# Tuning an antibody against a plasmid stabilization protein

The target is a plasmid stabilization protein from the Parcubacteria group.

Target sequence: MRIFFDNKFIKDFKKLPRETHEDTDRLLALVKEDPFHSLLHTKKLGGPLAGLYSFRVKEYRVLFRIEKPDTVFLIEIGNRKDIYKK

Starting antibody Fv, numbered sequentially along each chain: VH: QVQLVQSGAEVKKPGASVKVSCKASGYTFDDYPINWVRQAPGQGLEWMGWIYPLFRYTNYAQKVQGRVTMTADTSTSTAYMDLRSLRSDDTAVYYCARLPSYNSDDDEIQKAVWGQGTTVTVSS VL: DIVMTQTPLSLSVTPGQPASISCKSSQSLKFSDGPTALYWYLQKPGQPPQLLIYEVSNRASGVPDRFSGSGSGTDFTLKISRVEAEDVGIYYCMQTRGKHYTFGQGTKVEIK

Co-folded model of the target and the binder:
Amino acid sequence: MRIFFDNKFIKDFKKLPRETHEDTDRLLALVKEDPFHSLLHTKKLGGPLAGLYSFRVKEYRVLFRIEKPDTVFLIEIGNRKDIYKK
Amino acid sequence: QVQLVQSGAEVKKPGASVKVSCKASGYTFDDYPINWVRQAPGQGLEWMGWIYPLFRYTNYAQKVQGRVTMTADTSTSTAYMDLRSLRSDDTAVYYCARLPSYNSDDDEIQKAVWGQGTTVTVSS
Amino acid sequence: DIVMTQTPLSLSVTPGQPASISCKSSQSLKFSDGPTALYWYLQKPGQPPQLLIYEVSNRASGVPDRFSGSGSGTDFTLKISRVEAEDVGIYYCMQTRGKHYTFGQGTKVEIK
Repeated sequence: MRIFFDNKFIKDFKKLPRETHEDTDRLLALVKEDPFHSLLHTKKLGGPLAGLYSFRVKEYRVLFRIEKPDTVFLIEIGNRKDIYKK
Repeated sequence: QVQLVQSGAEVKKPGASVKVSCKASGYTFDDYPINWVRQAPGQGLEWMGWIYPLFRYTNYAQKVQGRVTMTADTSTSTAYMDLRSLRSDDTAVYYCARLPSYNSDDDEIQKAVWGQGTTVTVSS
Repeated sequence: DIVMTQTPLSLSVTPGQPASISCKSSQSLKFSDGPTALYWYLQKPGQPPQLLIYEVSNRASGVPDRFSGSGSGTDFTLKISRVEAEDVGIYYCMQTRGKHYTFGQGTKVEIK
């Protein structure tokens, strides 16, 4: 899978602690192999977020979408209590 | 002003390696991928891959997979392309570039720039 | 990988006459949310490539309006309404829809 990083994801990611950056790098390697890799615990979202997915990085969540056949768009990253509010 | 400045020409023997540098200025280096594109003498353009400096995420063309390593030093705003096990058909001009990507706006398009190129000659 | 096929590979044009370059992709270049990831570059003699057209039909900053792009899906065209001496060089189409970027073979434009 190819990964595209949305500008909002980049901006949000830069605000995170450095240790979260290292955890995110490891999980991105899994997303590149398979965005549904069991270690990601990928969750399909519903309601206003239908068509999106999430995976977790400590207390943070990454929102993403899939563009078949080969692309994952990382949309944003944020705290679990804030990221699902739209 | 956005600028990419590359290291100087290289002459190598088959089996050696080459490392080309690309120093960026005039924008936030971390936030955008650097692409590498090469052009053999009298031939067309061939995309080699890209690196996202912030994530150290790389994407390599199939033809060079296993022989290329792309790295970035965010403290110096410099990208590197290391090509190993050189062959005579690796003789080319190597460019670094900010290429337009999916859903770029006009501001991003104005920052689509190419380095001056680095000639790498592989001869016995 | 997505194969990009340009025709013609070489074009000799009388100054002031139109020129047309075709680019065909082996797969659709359209993203599901609308953009079509097709780009045109000009490489003038002795220079790096420069962006002419982005996303099929949008002229990059500073590109004269005699350049126009059109097409959809897999079939694309670059037109030069009146070729000038400064337009000499090699024209490339490029796609970024696939995970690996690919260029067409190039079309050399010369003045006769």

Every structure and binding outcome here comes from computation rather than experiment.

## Mutant 1

Heavy-chain Tyr57→Thr is paired with light-chain Gly98→Asp. The tyrosine lies against target Ile3, Phe5 and Lys32 and hydrogen-bonds to the Ile3 backbone, while the glycine backbone bonds to target Arg2.

Predicted target engagement is comparable to that of the starting design, which is kept. Thr57 touches only target Leu28, and Asp98 sits near the like-charged target Asp70. The tyrosine's contacts may be dispensable, or the substitutions may offset each other.

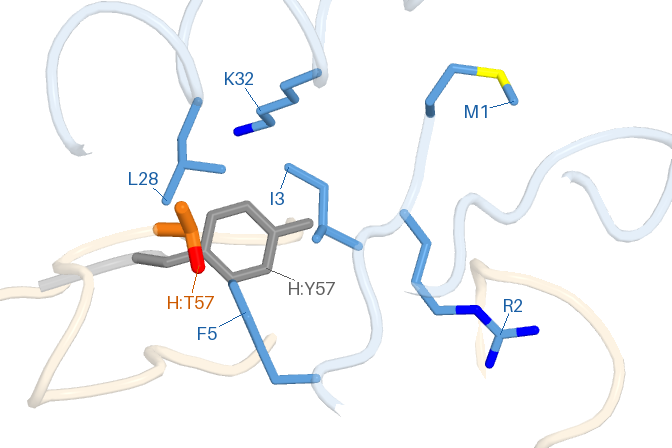
Heavy-chain Tyr57→Thr, old side chain gray and new orange, with target Ile3, Phe5, Leu28 and Lys32 in blue. Throughout, dashed lines are the polar contacts of just the one model drawn; the discussion ignores those that don't recur across predictions.

## Mutant 2

Heavy-chain Leu54→Ala shortens a side chain touching target Phe13 and Lys14. Light-chain Phe31→Trp enlarges a ring touching target Phe4, Glu67 and Phe73.

Predicted binding is down, and neither is kept. Ala54 loses its hold on the target helix, while Trp31 trades target Phe4 for Thr71. Either loss of hydrophobic contact could be responsible.

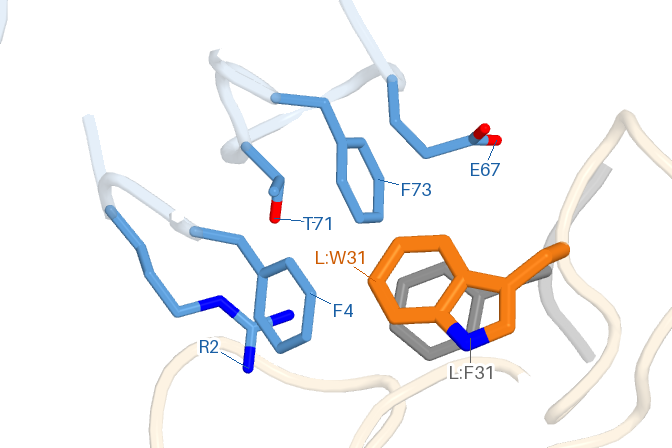
Light-chain Phe31→Trp with target Phe4, Glu67, Thr71 and Phe73.

## Mutant 3

Heavy-chain Tyr52→His alters a ring resting on target Phe5 and Ile10. Light-chain Thr96→Asp alters a residue whose backbone bonds to target Arg2.

Bearing both substitutions, the antibody is predicted to bind more strongly and becomes the best design so far. His52 retains only the Phe5 contact, Asp96 keeps the backbone bond, and light-chain Arg97 settles against target Glu67. These small shifts do not reveal which substitution helps.

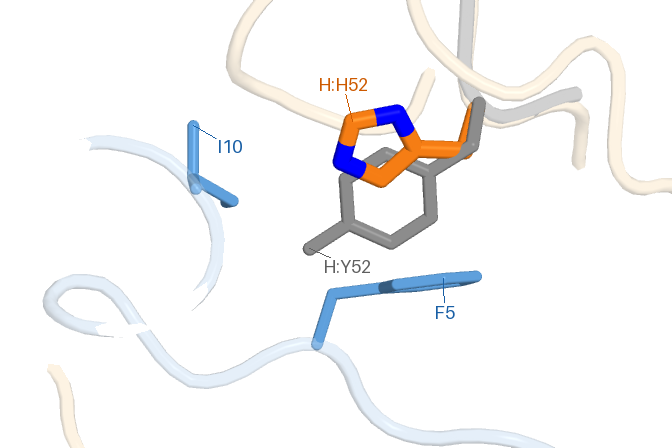
Heavy-chain Tyr52→His with target Phe5 and Ile10.

## Mutant 4

The heavy chain receives Tyr32→His and Tyr57→Val. Tyr32 only grazes target Asn7, whereas Tyr57 contacts target Ile3, Phe5 and Lys32 and bonds to the Met1 and Ile3 backbone.

Built from the best design so far, this mutant is the stronger predicted binder, and both substitutions carry forward. His32 makes no lasting contact, Val57 touches target Phe5, and heavy-chain Asp31 leaves target Ile10. A compact hydrophobic residue may suit position 57, although the pairing prevents firm credit.

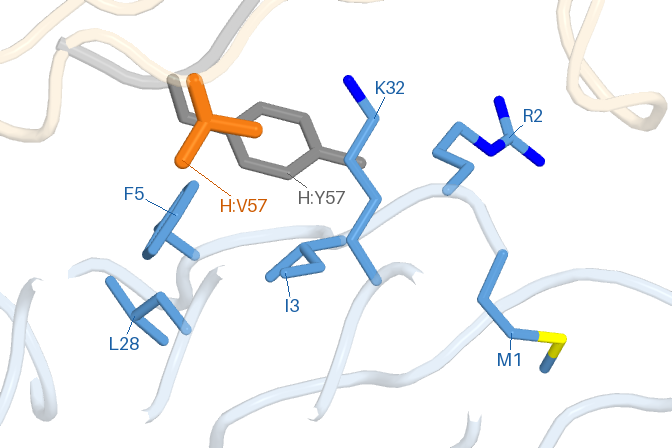
Heavy-chain Tyr57→Val with target Met1, Ile3, Phe5 and Lys32.

## Mutant 5

Heavy-chain Val57→Tyr restores the ring beside target Phe5. Light-chain Lys99→Ile replaces a lysine that lies along target Arg2 and Asp70 and bonds to Asp70 through its backbone.

Modelled engagement is greatly reduced, so the mutant is dropped. Tyr57 regains its former contacts, but Ile99 holds only Arg2. Losing the acidic Asp70, restoring the bulky ring, or both may explain the fall.

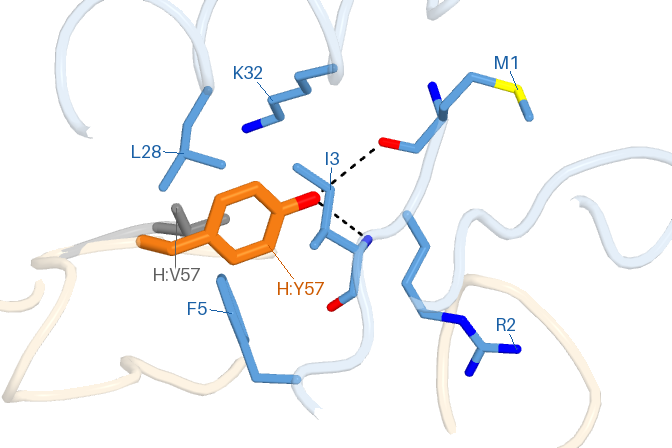
Heavy-chain Val57→Tyr with target Met1, Ile3, Phe5 and Lys32.

## Mutant 6

Heavy-chain Val57→Ala trims the side chain touching target Phe5, and heavy-chain Asn103→Ser changes a residue with no consistent target partner.

Computed binding goes down, and neither is retained. Ala57 still reaches Phe5, and Ser103 gains a hydrogen bond to target Asn7. Alanine may cover too little hydrophobic surface, though the serine could also contribute.

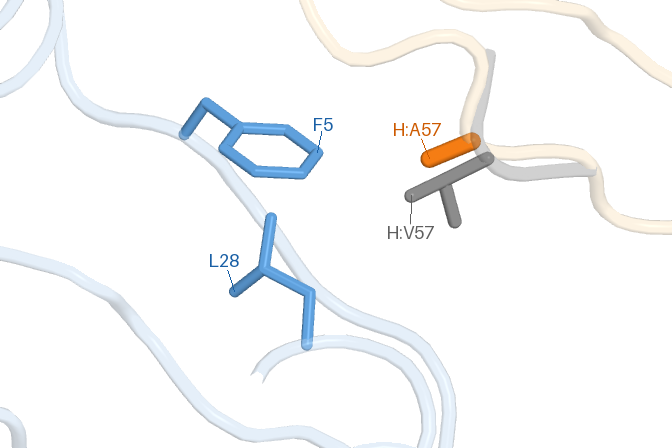
Heavy-chain Val57→Ala with target Phe5 and Leu28.

## Mutant 7

Heavy-chain Phe55→Leu changes a CDR-H2 ring nestled among target Phe5, Phe9, Ile10, Phe13 and Leu28.

With this substitution alone, the antibody is predicted to bind far less strongly, so Phe55 stays. Leucine reaches the same residues, and neighbouring contacts shift, with heavy-chain Trp50 moving from target Arg2 to Phe5. This phenylalanine-rich pocket probably needs the volume and flat face of an aromatic ring. Having the same neighbours does not guarantee the same fit.

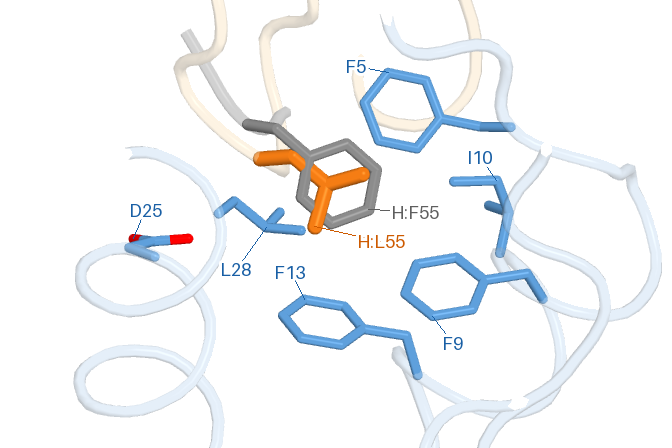
Heavy-chain Phe55→Leu with target Phe5, Phe9, Ile10, Phe13 and Leu28.

## Mutant 8

Light-chain Phe31→Leu removes a ring lying against target Glu67 and Phe73.

The resulting mutant is the weaker predicted binder and is set aside. Leu31 touches only Glu67, and light-chain Asp33 loses its salt bridge to target Arg65. Phenylalanine likely provides the reach to Phe73 and may help position the rest of CDR-L1.

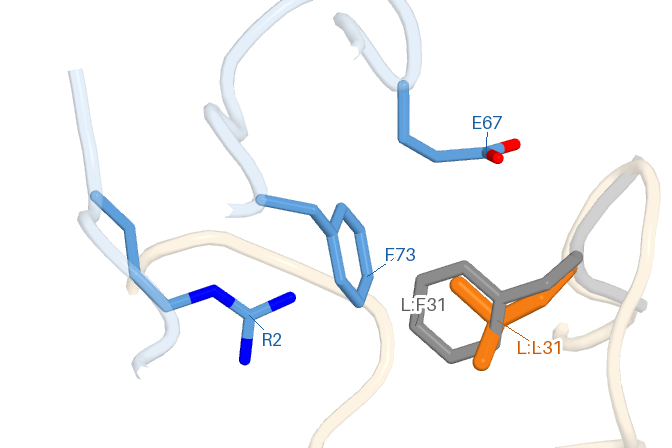
Light-chain Phe31→Leu with target Glu67 and Phe73.

## Mutant 9

The light chain takes Ser32→Gly and Lys99→Leu. The serine bonds to target Glu67 through both backbone and hydroxyl, and the lysine contacts target Arg2 and Asp70.

Predicted engagement is reduced, and the pair is discarded. Gly32 keeps only its backbone bond, while Leu99 touches both partners but loses the backbone bond to Asp70. Light-chain Asp96 gains a salt bridge to Arg2, yet target Arg65 loses its links to heavy-chain Tyr102 and light-chain Asp33. The thinner polar network plausibly explains the decline.

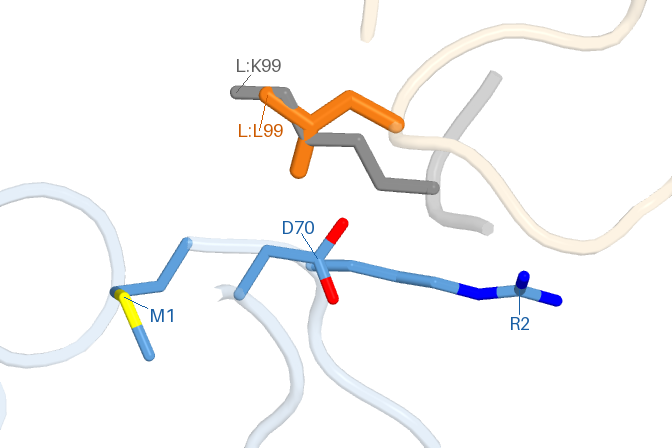
Light-chain Lys99→Leu with target Arg2 and Asp70.

## Mutant 10

Heavy-chain Thr28→Val comes with light-chain Asp33→Ile. The threonine just brushes target Lys14. The aspartate forms a salt bridge with target Arg65, close to the like-charged Glu67.

Predicted binding is sharply down, and neither is kept. The complex cannot be modelled reliably, so new contacts are unknown. Replacing Arg65's charged partner with a hydrophobic residue is a likely cause, but it is not tested alone.

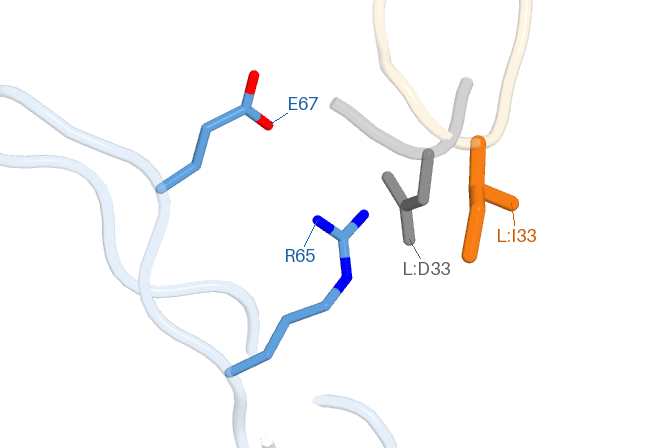
Light-chain Asp33→Ile with target Arg65 and Glu67.

## Mutant 11

Heavy-chain Asp31→Tyr replaces the salt-bridge partner of target Lys14. Light-chain Phe31→Met replaces the ring beside target Glu67 and Phe73.

Carrying both, the antibody is expected to bind much less strongly and is dropped. No trustworthy bound arrangement emerges. Giving up a charge pair and an aromatic contact together may be too costly.

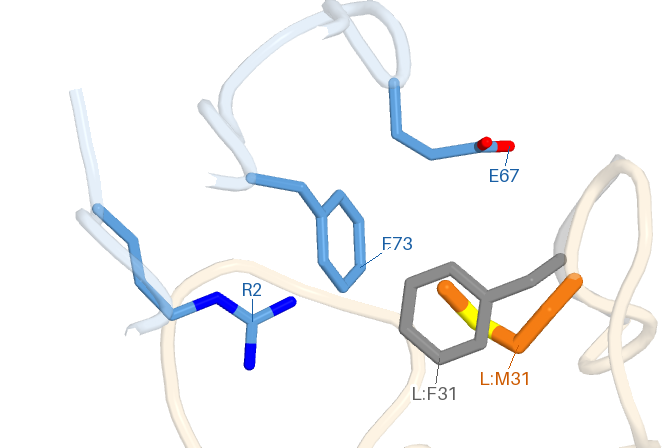
Light-chain Phe31→Met, overlaid on the earlier design's pose, with target Glu67 and Phe73.

## Mutant 12

Light-chain Tyr101→Gln changes a CDR-L3 residue that only skims target Arg2.

Compared with the best design so far, this is the weaker predicted binder, so Tyr101 stays. Gln101 has no stable target contact. Arg2 gains a salt bridge to light-chain Asp96 but loses heavy-chain Trp50 and the backbone bond from light-chain Arg97. The tyrosine may act indirectly, shaping the site that holds Arg2.

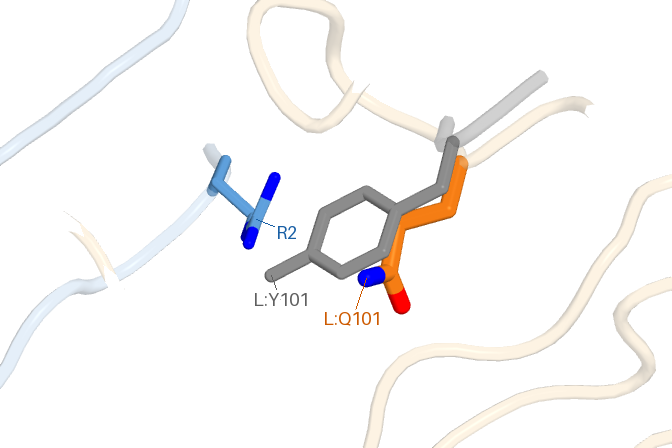
Light-chain Tyr101→Gln with target Arg2.

## Mutant 13

Heavy-chain Glu108→Asp shortens a residue with no regular target contact. Light-chain Lys99→Ala removes most of the side chain lying along target Arg2 and Asp70.

Computed engagement is comparable to that of the best design so far, which stands. Asp108 remains unengaged, and Ala99 loses Arg2 but still touches Asp70 and bonds to it through the backbone. That bond, absent with isoleucine and leucine, may matter more than the lysine's charge.

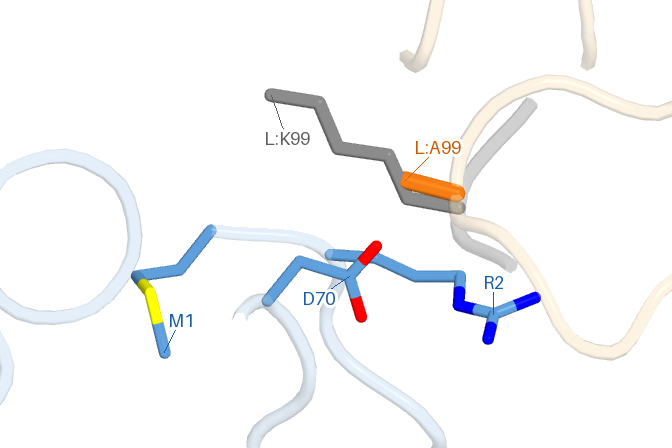
Light-chain Lys99→Ala with target Arg2 and Asp70.

## Mutant 14

Light-chain Asp96→Thr restores the starting residue at a position whose backbone bonds to target Arg2.

Predicted binding is up, and threonine carries forward. The contacts are unchanged and do not explain the gain. The result does suggest that heavy-chain His52 was the helpful half of mutant 3.

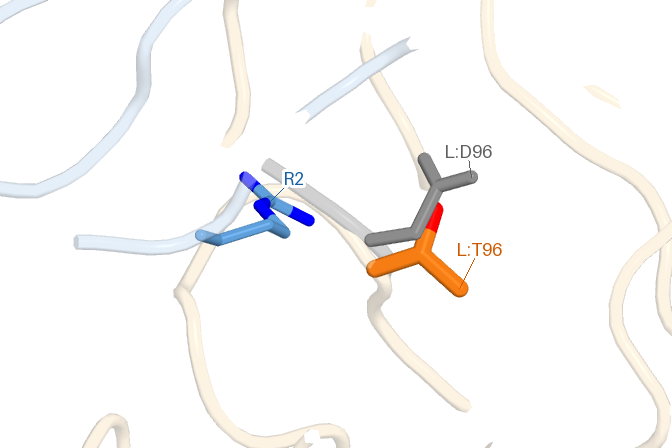
Light-chain Asp96→Thr with target Arg2.

## Mutant 15

Light-chain Arg97→Trp replaces an arginine that forms a salt bridge with target Glu67 and bonds to the target Lys68 backbone. Its own backbone bonds to target Arg2, despite their like charges.

With tryptophan here, the antibody is predicted to bind far less strongly, so Arg97 stays. The modelled complex is too uncertain to read. A bulky neutral ring probably cannot replace arginine's charge and hydrogen bonds at this acidic patch.

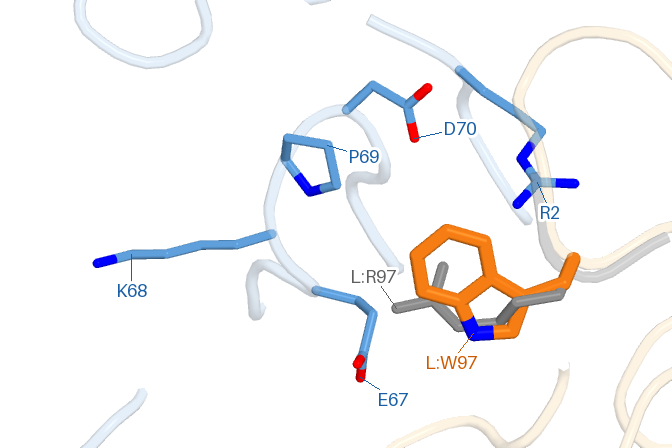
Light-chain Arg97→Trp with target Arg2, Glu67, Lys68 and Asp70.

## Mutant 16

Heavy-chain Asp106→Pro alters a residue without a persistent target partner. Light-chain Arg97→Pro removes the side chain linked to target Glu67 and Lys68.

This mutant is by far the weaker predicted binder and is not kept. Pro106 stays unengaged, Pro97 retains only the backbone bond to target Arg2, and light-chain Lys99 loses its Arg2 contact and its bond to target Asp70. A new salt bridge from heavy-chain Arg56 to target Asp25 does not compensate. Given mutant 15, losing Arg97 is the likely cause.

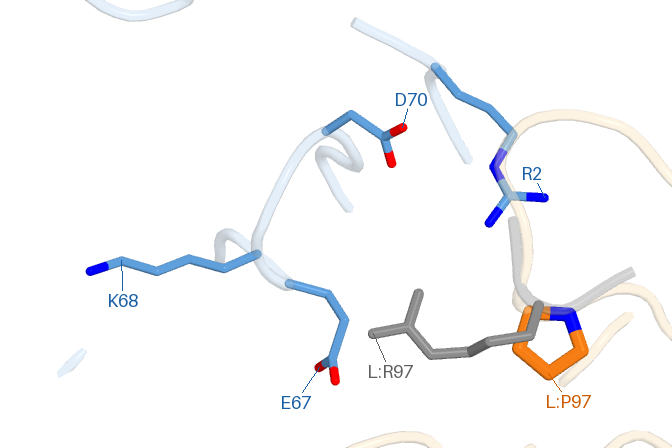
Light-chain Arg97→Pro with target Arg2, Glu67, Lys68 and Asp70.

## Mutant 17

Heavy-chain Trp50→Glu replaces a ring resting against target Arg2. Light-chain Pro35→Arg changes a CDR-L1 residue with no sustained target contact.

Predicted engagement is improved, and both are kept. Glu50 only grazes Arg2, and Arg35 finds no firm partner. Elsewhere, heavy-chain Arg56 forms a salt bridge with target Asp25, and heavy-chain Asn103 bonds to the target Phe5 backbone. Light-chain Asp33 loses its bridge to target Arg65, and light-chain Arg97 sits less snugly against target Glu67. A small repositioning or better charge balance near Arg2 may help, but neither substitution can be credited alone.

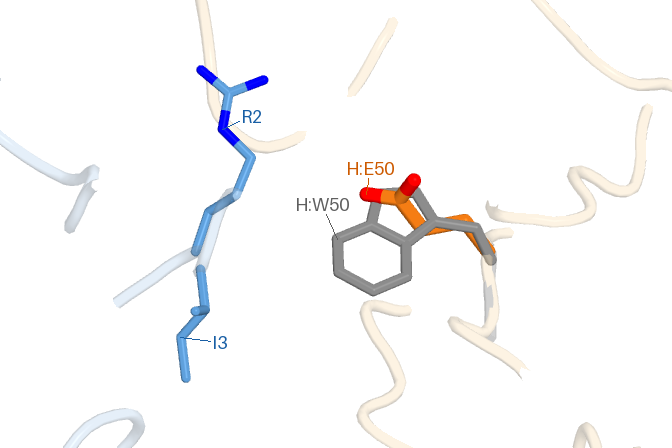
Heavy-chain Trp50→Glu with target Arg2 and Ile3.

## The final design

Mutant 17 is the best overall, with far better predicted binding than the start and a confidently modelled interface. It carries heavy-chain Tyr32→His, Trp50→Glu, Tyr52→His and Tyr57→Val, plus light-chain Pro35→Arg.

Final sequence: VH: QVQLVQSGAEVKKPGASVKVSCKASGYTFDDHPINWVRQAPGQGLEWMGEIHPLFRVTNYAQKVQGRVTMTADTSTSTAYMDLRSLRSDDTAVYYCARLPSYNSDDDEIQKAVWGQGTTVTVSS VL: DIVMTQTPLSLSVTPGQPASISCKSSQSLKFSDGRTALYWYLQKPGQPPQLLIYEVSNRASGVPDRFSGSGSGTDFTLKISRVEAEDVGIYYCMQTRGKHYTFGQGTKVEIK

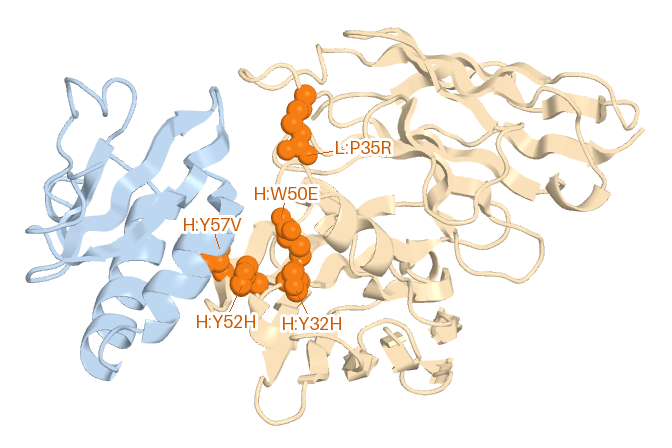
The final complex, target pale blue and antibody pale orange, with side chains that differ from the start as orange spheres.

## What this target wants

The predictions favor an aromatic anchor, heavy-chain Phe55, in the pocket formed by target Phe5, Phe9, Ile10, Phe13 and Leu28. Beside it, they lean toward moderately sized residues, heavy-chain His52 and Val57, although both emerge from paired substitutions.

Along the target's strands, they favor light-chain Arg97 pairing with target Glu67 and light-chain Phe31 lying alongside. The backbone of light-chain residues 96 to 99 holds target Arg2 and Asp70, apparently supported by light-chain Tyr101. The favored design also keeps the light-chain Ser32 hydroxyl, the acidic light-chain Asp33, and heavy-chain Tyr102 against target Phe4 and Phe73. Heavy-chain Asp31 and Arg56 complement the charges of target Lys14 and Asp25.

The predictions argue against leucine in place of either phenylalanine, against losing light-chain Arg97 and, less certainly, against large aliphatic residues at light-chain positions 33 and 99. Nor do they simply reward extra contacts: tyrosine at heavy-chain position 57 touches more of the target, yet the favored design carries valine.